# Substitutions in a nanobody against CutA

The surface this nanobody covered combines a helix carrying an exposed phenylalanine, strands bearing aromatic and acidic side chains, and a loop with a proline, a tyrosine and a glutamate in a row. It belongs to the divalent-cation tolerance protein CutA from an unclassified Candidatus Omnitrophota bacterium.

Target sequence: MRFVCVFTTAPQLTFARKLAGLLIEKKLAACVTLIPSVESHYFWKGKKEKSREVQLIIKTTQKQFKKIERFFKKNHPYEVPELIGLPVLSASKNYSSWILSVLSDD

Starting nanobody: EVQLVESGGGLVQAGGSLRLSCAASGSISSISAMGWYRQAPGKQRVVVASIRRSGTPRYSNSVKGRFTISRDNAKNTVYLQMNSLKPEDTAVYYCWLILGRHKFYWGQGTQVTVSS

The predicted pose of the binder on its target:
């Protein structure tokens, strides 16, 4: 079983909490960690911009990635949200077992 | 700079209706989404409703079927029609919008009080 950390951002903590709650309820994630104040720097239509956001780190399995993408299309406040999956190189035995137990079914 | 001005709040008896409006002004390029938060006394702020540029609305479960969100893209204005109001709907209601990719703005809020 391959684990992944999925990254996305939200404009405010209220949105991040809503997404995190739904991801957990729908068993799309074992855990969602929120970092409540991050600053994103980017170009948008040729202009340099920055935005204060909330970073979500979604701990899940590779199997769930496509489901999360569909979930974001319906539930994410941004039209084109960040959706990046990073493979987990190593996870402790107990933590791995816990992830699998919470995602195995309903 | 973007300014958001809410209006339409007030005191209403349970079962009544209110219509909130929120006009955006200032340096407005492209509004990808608009919506409403509310914050009841002593509680966390929660999303009530949102509407994307396409006109697709979304609602929290607590207001679905009772509230209707709409937007007027020509006026950069969002509306919230609140029907069948309950005392638990008492809160400060904040308008918000997203410009372009990630720019988030919100207003000063308008008080809605629903008496039993």
């Amino acid at each position: 079983m391959r684990f992944v950390c999925v990254f996305t951002t939200a404009p405010q903590l209220t949105f991040a909490r809503k997404l995190a709650g739904l991801l957990i309820e729908k068993k799309l994630a074992a855990c969602v960690t929120l970092i409540p104040s991050v600053e994103s720097h980017y170009f948008w239509k040729g202009k340099k911009e920055k935005s204060r956001e909330v970073q979500l780190i979604i701990k899940t399995t590779q199997k769930q990635f496509k489901k999360i993408e569909r979930f974001f299309k319906k539930n994410h406040p941004y039209e084109v949200p960040e959706l990046i999956g990073l493979p987990v190189l190593s996870a402790s035995k107990n933590y791995s077992s816990w992830i699998l137990s919470v995602l195995s079914d309903d | 700079e973007v300014q958001l001005v809410e209006s339409g709040g007030g005191l209403v008896q349970a079962g009544g209706s209110l219509r909130l409006s929120c006009a955006a002004s200032g340096s407005i390029s492209s509004i990808s989404a608009m919506g409403w938060y509310r914050q009841a006394p002593g509680k966390q702020r929660v999303v009530v409703a949102s509407i994307r540029r396409s006109g697709t609305p979304r609602y929290s479960n607590s207001v679905k079927g009772r509230f209707t969100i709409s937007r007027d893209n020509a006026k950069n204005t969002v509306y919230l029609q609140m029907n069948s109001l309950k005392p638990e709907d008492t809160a400060v209601y904040y308008c918000w919008l997203i410009l372009g990719r990630h720019k988030f703005y919100w207003g000063q809020g308008t008080q809605v009080t629903v008496s039993s």

Nothing here was measured: the structures were predicted, and each substitution's effect was inferred from how a model rated the interface. Each design was made from, and compared with, the best one so far, called the parent. Numbering is sequential along each chain rather than following an antibody scheme.

## F104W

Binder F104, in CDR3, lay against target P11, Q12 and F15. Replacing it with tryptophan was predicted to be strongly deleterious. The model could no longer place the nanobody reliably, perhaps because the larger ring did not fit there. The parent kept F104.

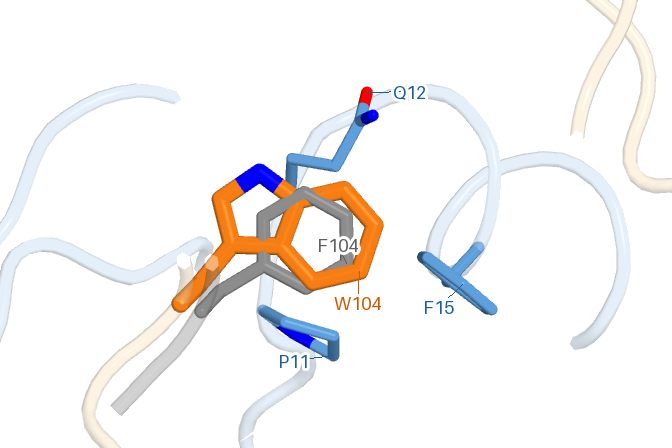
F104W beside target P11, Q12 and F15, with the old side chain gray, the new one orange and target residues blue. Here and below, any dashes link polar atoms that lie close in one sampled model; a bond that most other predictions lack is treated as absent in the text.

## S30D

Aspartate replaced S30, a CDR1 residue with no consistent target contact. The result was a predicted gain, and this design became the parent. D30 formed a salt bridge with target K45 and a hydrogen bond to target W44, while binder R101 gained a hydrogen bond to the target's V80 backbone. Giving the lysine an oppositely charged partner probably helped.

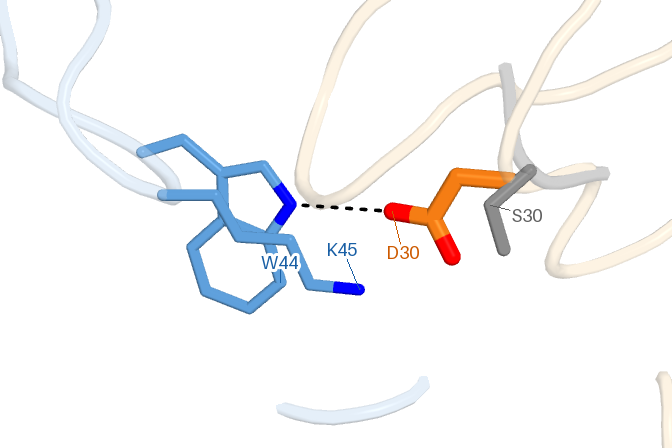
S30D with target W44 and K45.

## W96V

W96 in CDR3 rested on target F15. With valine there, the nanobody was far less likely to bind, by the model, so W96 stayed. No dependable binding geometry emerged, suggesting that a short, branched side chain could not replace the broad indole against F15.

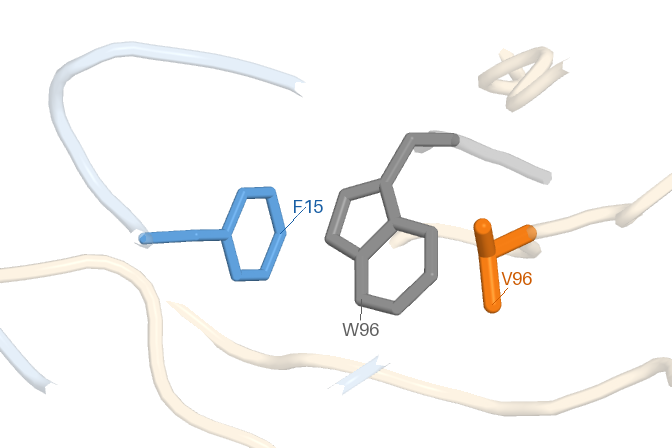
W96V with target F15.

## R53K/R58N

Two CDR2 arginines changed together: R53 had formed a salt bridge with target E79, and R58 had lain along target K74, hydrogen bonding to its backbone. The pair was predicted to be neutral and was not kept.

K53 only grazed E79, whereas N58 retained the backbone bond and added hydrogen bonds to target K18 and N75. Binder R52 and R101 also shifted their contacts. Gains and losses may have cancelled, or neither substitution mattered much.

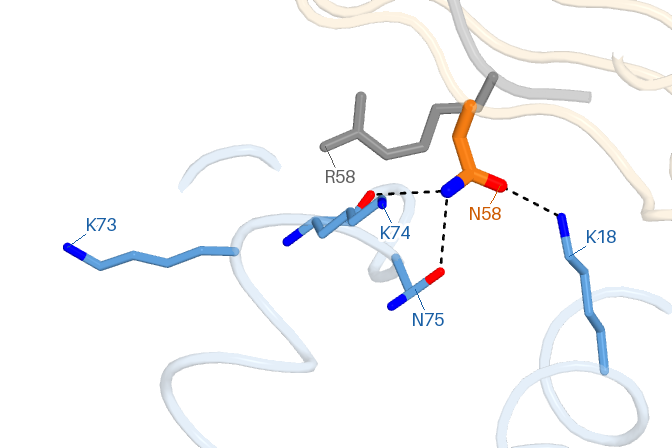
R58N with target K18, K74 and N75.

## H102K

In CDR3, H102 touched target Y42, E53 and Y78, hydrogen bonding to E53 and, through its own backbone, to target S51. Lysine here was predicted to be beneficial and was carried forward. K102 kept Y42, E53 and Y78 as neighbours and made a salt bridge with E53. Its flexible hydrocarbon stem may have suited the tyrosines better than the imidazole did, so the charge was not necessarily responsible.

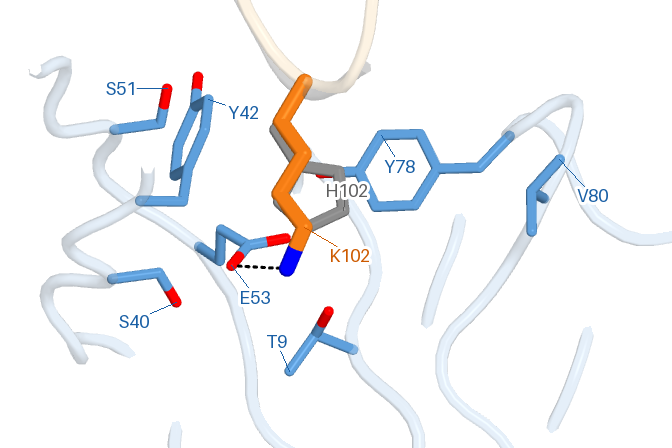
H102K among target Y42, S51, E53 and Y78.

## K102G

Glycine removed the binder side chain that had just settled against target Y42, E53 and Y78. A predicted loss followed, and the lysine was retained. G102 made only a backbone hydrogen bond to target S51. New salt bridges, from binder R101 to target E53 and from binder K103 to target E49, apparently could not make up for leaving the tyrosines uncovered.

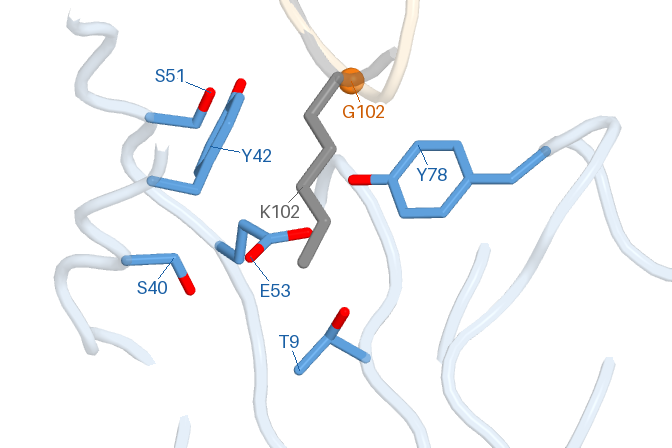
K102G among target Y42, S51, E53 and Y78.

## R53L/F104S

This design changed binder R53, the partner of target E79, and binder F104, which covered target P11, Q12 and F15. It was less likely to bind, by the model, and was dropped.

L53 reached E79 through a backbone hydrogen bond, S104 merely brushed P11, and binder R52 gained contacts along target P77 to E79. Losing the salt bridge, the aromatic packing or both could explain the result.

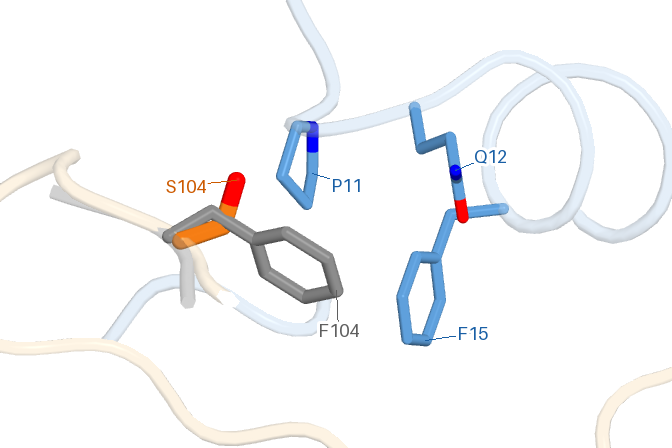
F104S with target P11, Q12 and F15.

## S32D

S32 in CDR1 sat against target E79. Aspartate brought a large predicted loss, leaving the parent unchanged. D32 hardly contacted E79, and binder R53 lost its salt bridge to that glutamate, although binder R52 formed one instead. Repulsion between neighbouring carboxylates probably disturbed the site.

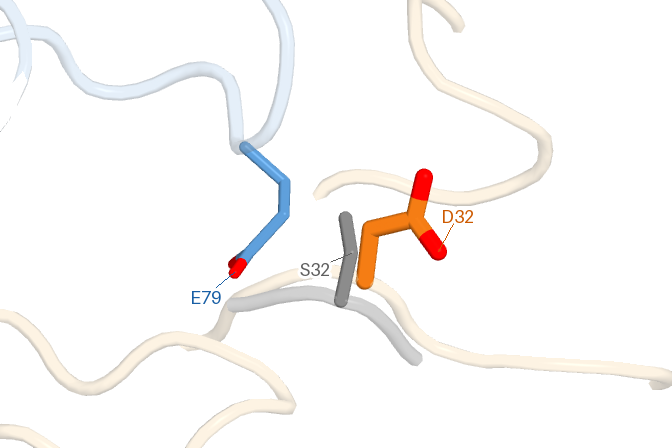
S32D with target E79.

## K102L

Binder K102, which lay against target Y42 and Y78 and paired with target E53, became leucine. The substitution was predicted to be neutral, so lysine stayed. L102 touched the same residues without a salt bridge. Taken with the histidine and glycine results, this suggested that aliphatic packing mattered more here than charge.

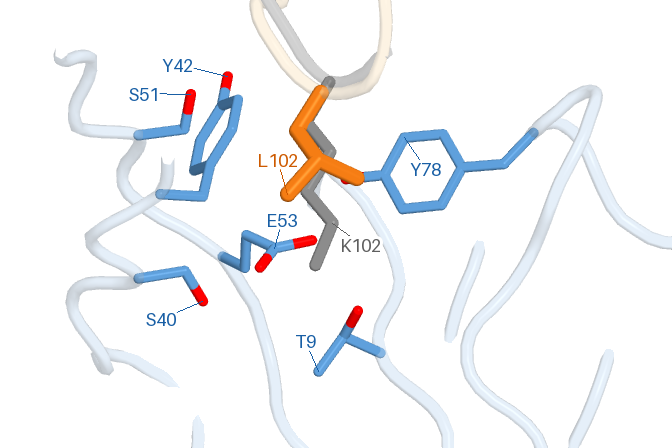
K102L among target Y42, E53 and Y78.

## R52D/R58N

In CDR2, R52 had hydrogen bonded to the target backbone at K73 and H76, and R58 at K74. Changing them to aspartate and asparagine gave a predicted gain, and both entered the parent.

D52 had no persistent target contact. N58 kept the K74 backbone bond and added one to target K18, while binder K102 gained a hydrogen bond to target T9. Less positive charge near the target's lysines may have helped. R58N had appeared earlier in a neutral pair, but neither substitution was tried alone, so the credit could not be divided.

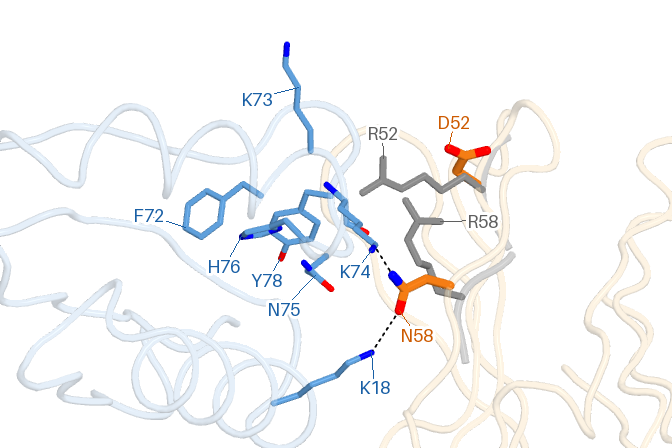
R52D/R58N with target K18, K73, K74 and H76.

## R53Y

Tyrosine took the place of binder R53, the salt-bridge partner of target E79. This was predicted to be strongly deleterious and was not adopted. Y53 leaned on E79, and binder S32 lost its contact there. An uncharged, bulky ring was probably a poor replacement for a guanidinium beside that carboxylate.

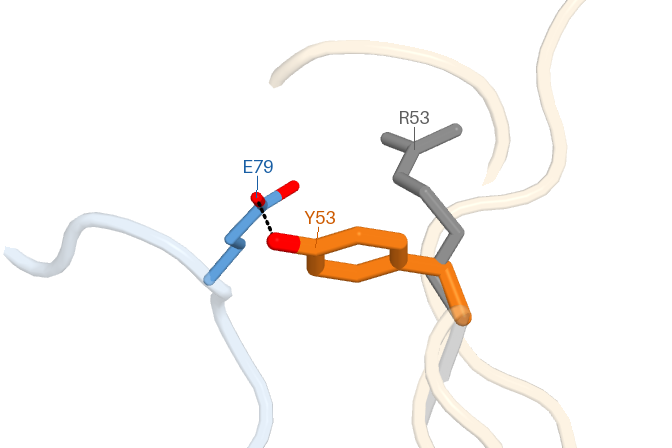
R53Y with target E79.

## R101L

R101 in CDR3 lay across target Y42 and W44 and hydrogen bonded to the target's V80 backbone. With leucine, the nanobody was about as likely to bind, by the model, and the parent was retained.

L101 made nonpolar contact with Y42, W44 and V80. Elsewhere, framework R45 gained a hydrogen bond to target Q12, and binder N58 lost its bond to target K18. Either side chain seemed able to cover these rings.

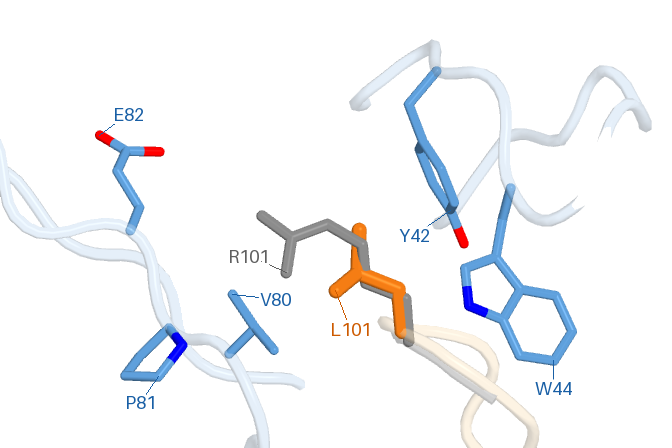
R101L with target Y42, W44 and V80.

## G100I/K103S

Both substitutions fell in CDR3, where G100 had skimmed target W44 and K103 had rested against target E49. Together they produced a large predicted loss and were discarded.

I100 pressed against W44, but S103 made no lasting contact, and binder R101 and K102 lost their hydrogen bonds to target V80 and T9. Replacing glycine may have strained the loop, though removing a lysine beside E49 could also have been responsible.

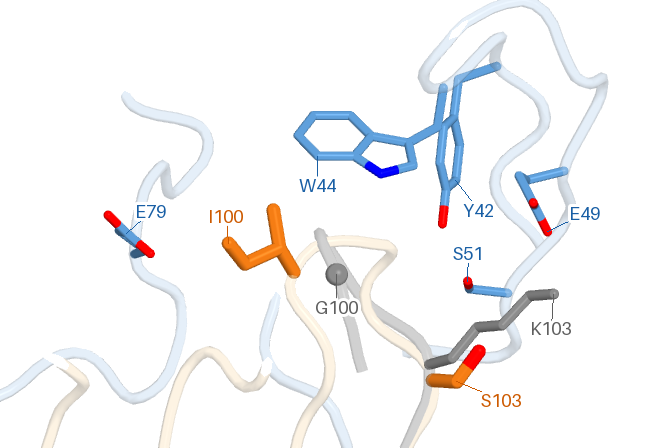
G100I/K103S with target Y42, W44 and E49.

## F104Y

Tyrosine added a hydroxyl to the binder ring facing target P11, Q12 and F15. The change was predicted to be deleterious, so phenylalanine remained. Y104 kept the same neighbours and framework R45 gained contact with target T14, so the contacts did not explain the loss. Partly burying the hydroxyl may have carried a cost.

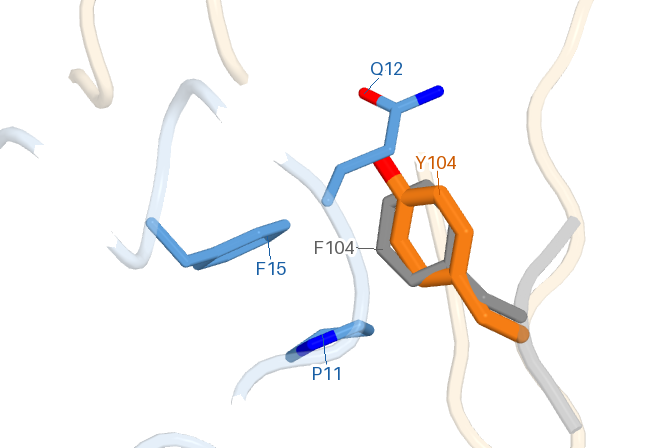
F104Y with target P11, Q12 and F15.

## D30W/R53E

Binder D30 and R53 had formed salt bridges with target K45 and E79, respectively. With tryptophan and glutamate in their places, the design was much less likely to bind, by the model, and was set aside.

W30 lay against target W44 and E79, while the binder's new glutamate put a negative charge close to E79. Both bridges disappeared, as did binder S32's contact with E79. Repulsion was a plausible contributor, but the two substitutions were not separated.

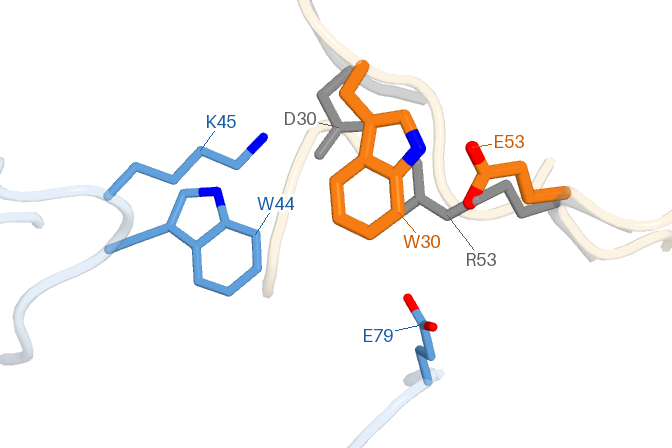
D30W/R53E with target W44, K45 and E79.

## W96Y

Binder W96, seated on target F15, was exchanged for tyrosine. The outcome was a predicted loss, and tryptophan was kept. Y96 still touched F15. Since valine had fared worse against its own parent, the amount of aromatic surface probably mattered here.

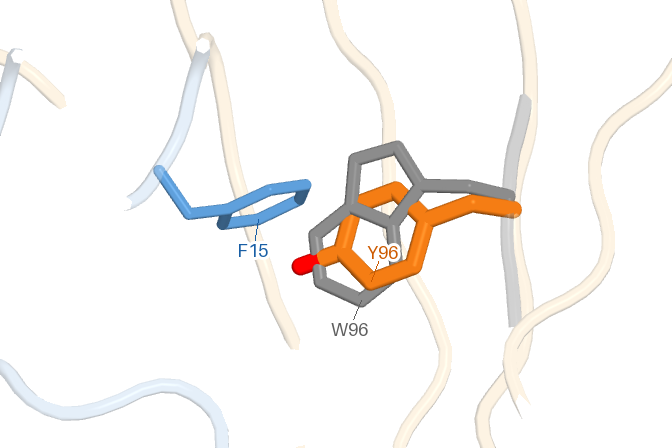
W96Y with target F15.

## A33F

A33 in CDR1 made only glancing contact with target P77. Phenylalanine there was predicted to be deleterious and was not carried forward. F33 spread over target P77, Y78 and E79, while binder K102 lost its hydrogen bond to target T9. The added bulk may have nudged the rest of the interface out of position.

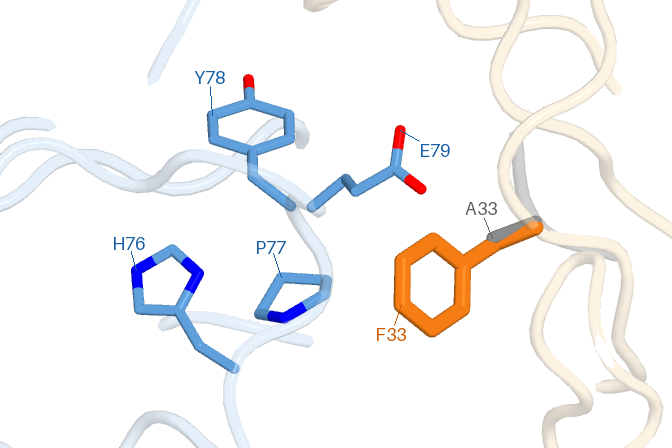
A33F with target P77, Y78 and E79.

## The resulting nanobody: S30D/R52D/R58N/H102K

The best design carried these four substitutions. By the model, it was far more likely to bind than the starting nanobody, although confidence in its predicted interface was only moderate.

Final sequence: EVQLVESGGGLVQAGGSLRLSCAASGSISDISAMGWYRQAPGKQRVVVASIDRSGTPNYSNSVKGRFTISRDNAKNTVYLQMNSLKPEDTAVYYCWLILGRKKFYWGQGTQVTVSS

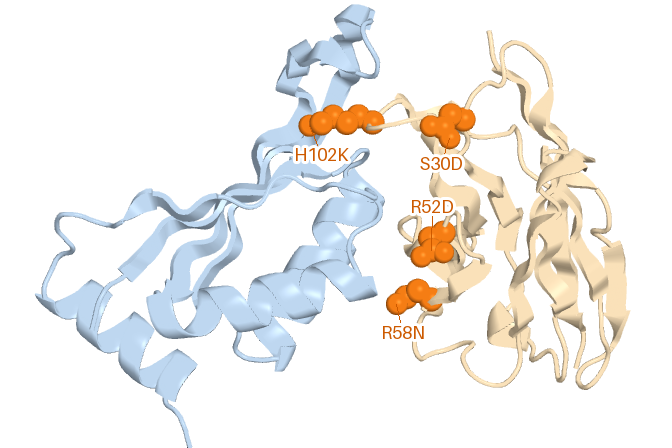
The final complex, with the target pale blue, the binder pale orange and the side chains that differ from the start as orange spheres.

## What this target wants from a binder

The predictions favored a CDR3 that covered the target's aromatic residues. Binder W96 and F104 met target F15, and every design replacing either was a predicted loss. Binder I98 lay on target P77 and Y78 but was never varied. Near target Y42, W44 and Y78, hydrocarbon length appeared more important than charge: arginine or leucine served at binder position 101, and lysine or leucine at 102.

Around that packing, the model favored complementary charges, with binder D30 facing target K45, and binder R53 and the small, neutral S32 facing target E79. Near the target's K18, K73 and K74, it preferred the binder pair D52/N58 to two arginines.

The predictions argued against acidic residues beside target E79, an aromatic ring at binder position 33 or 53, glycine at 102, and the combination G100I/K103S. Extra contacts alone did not ensure a predicted gain.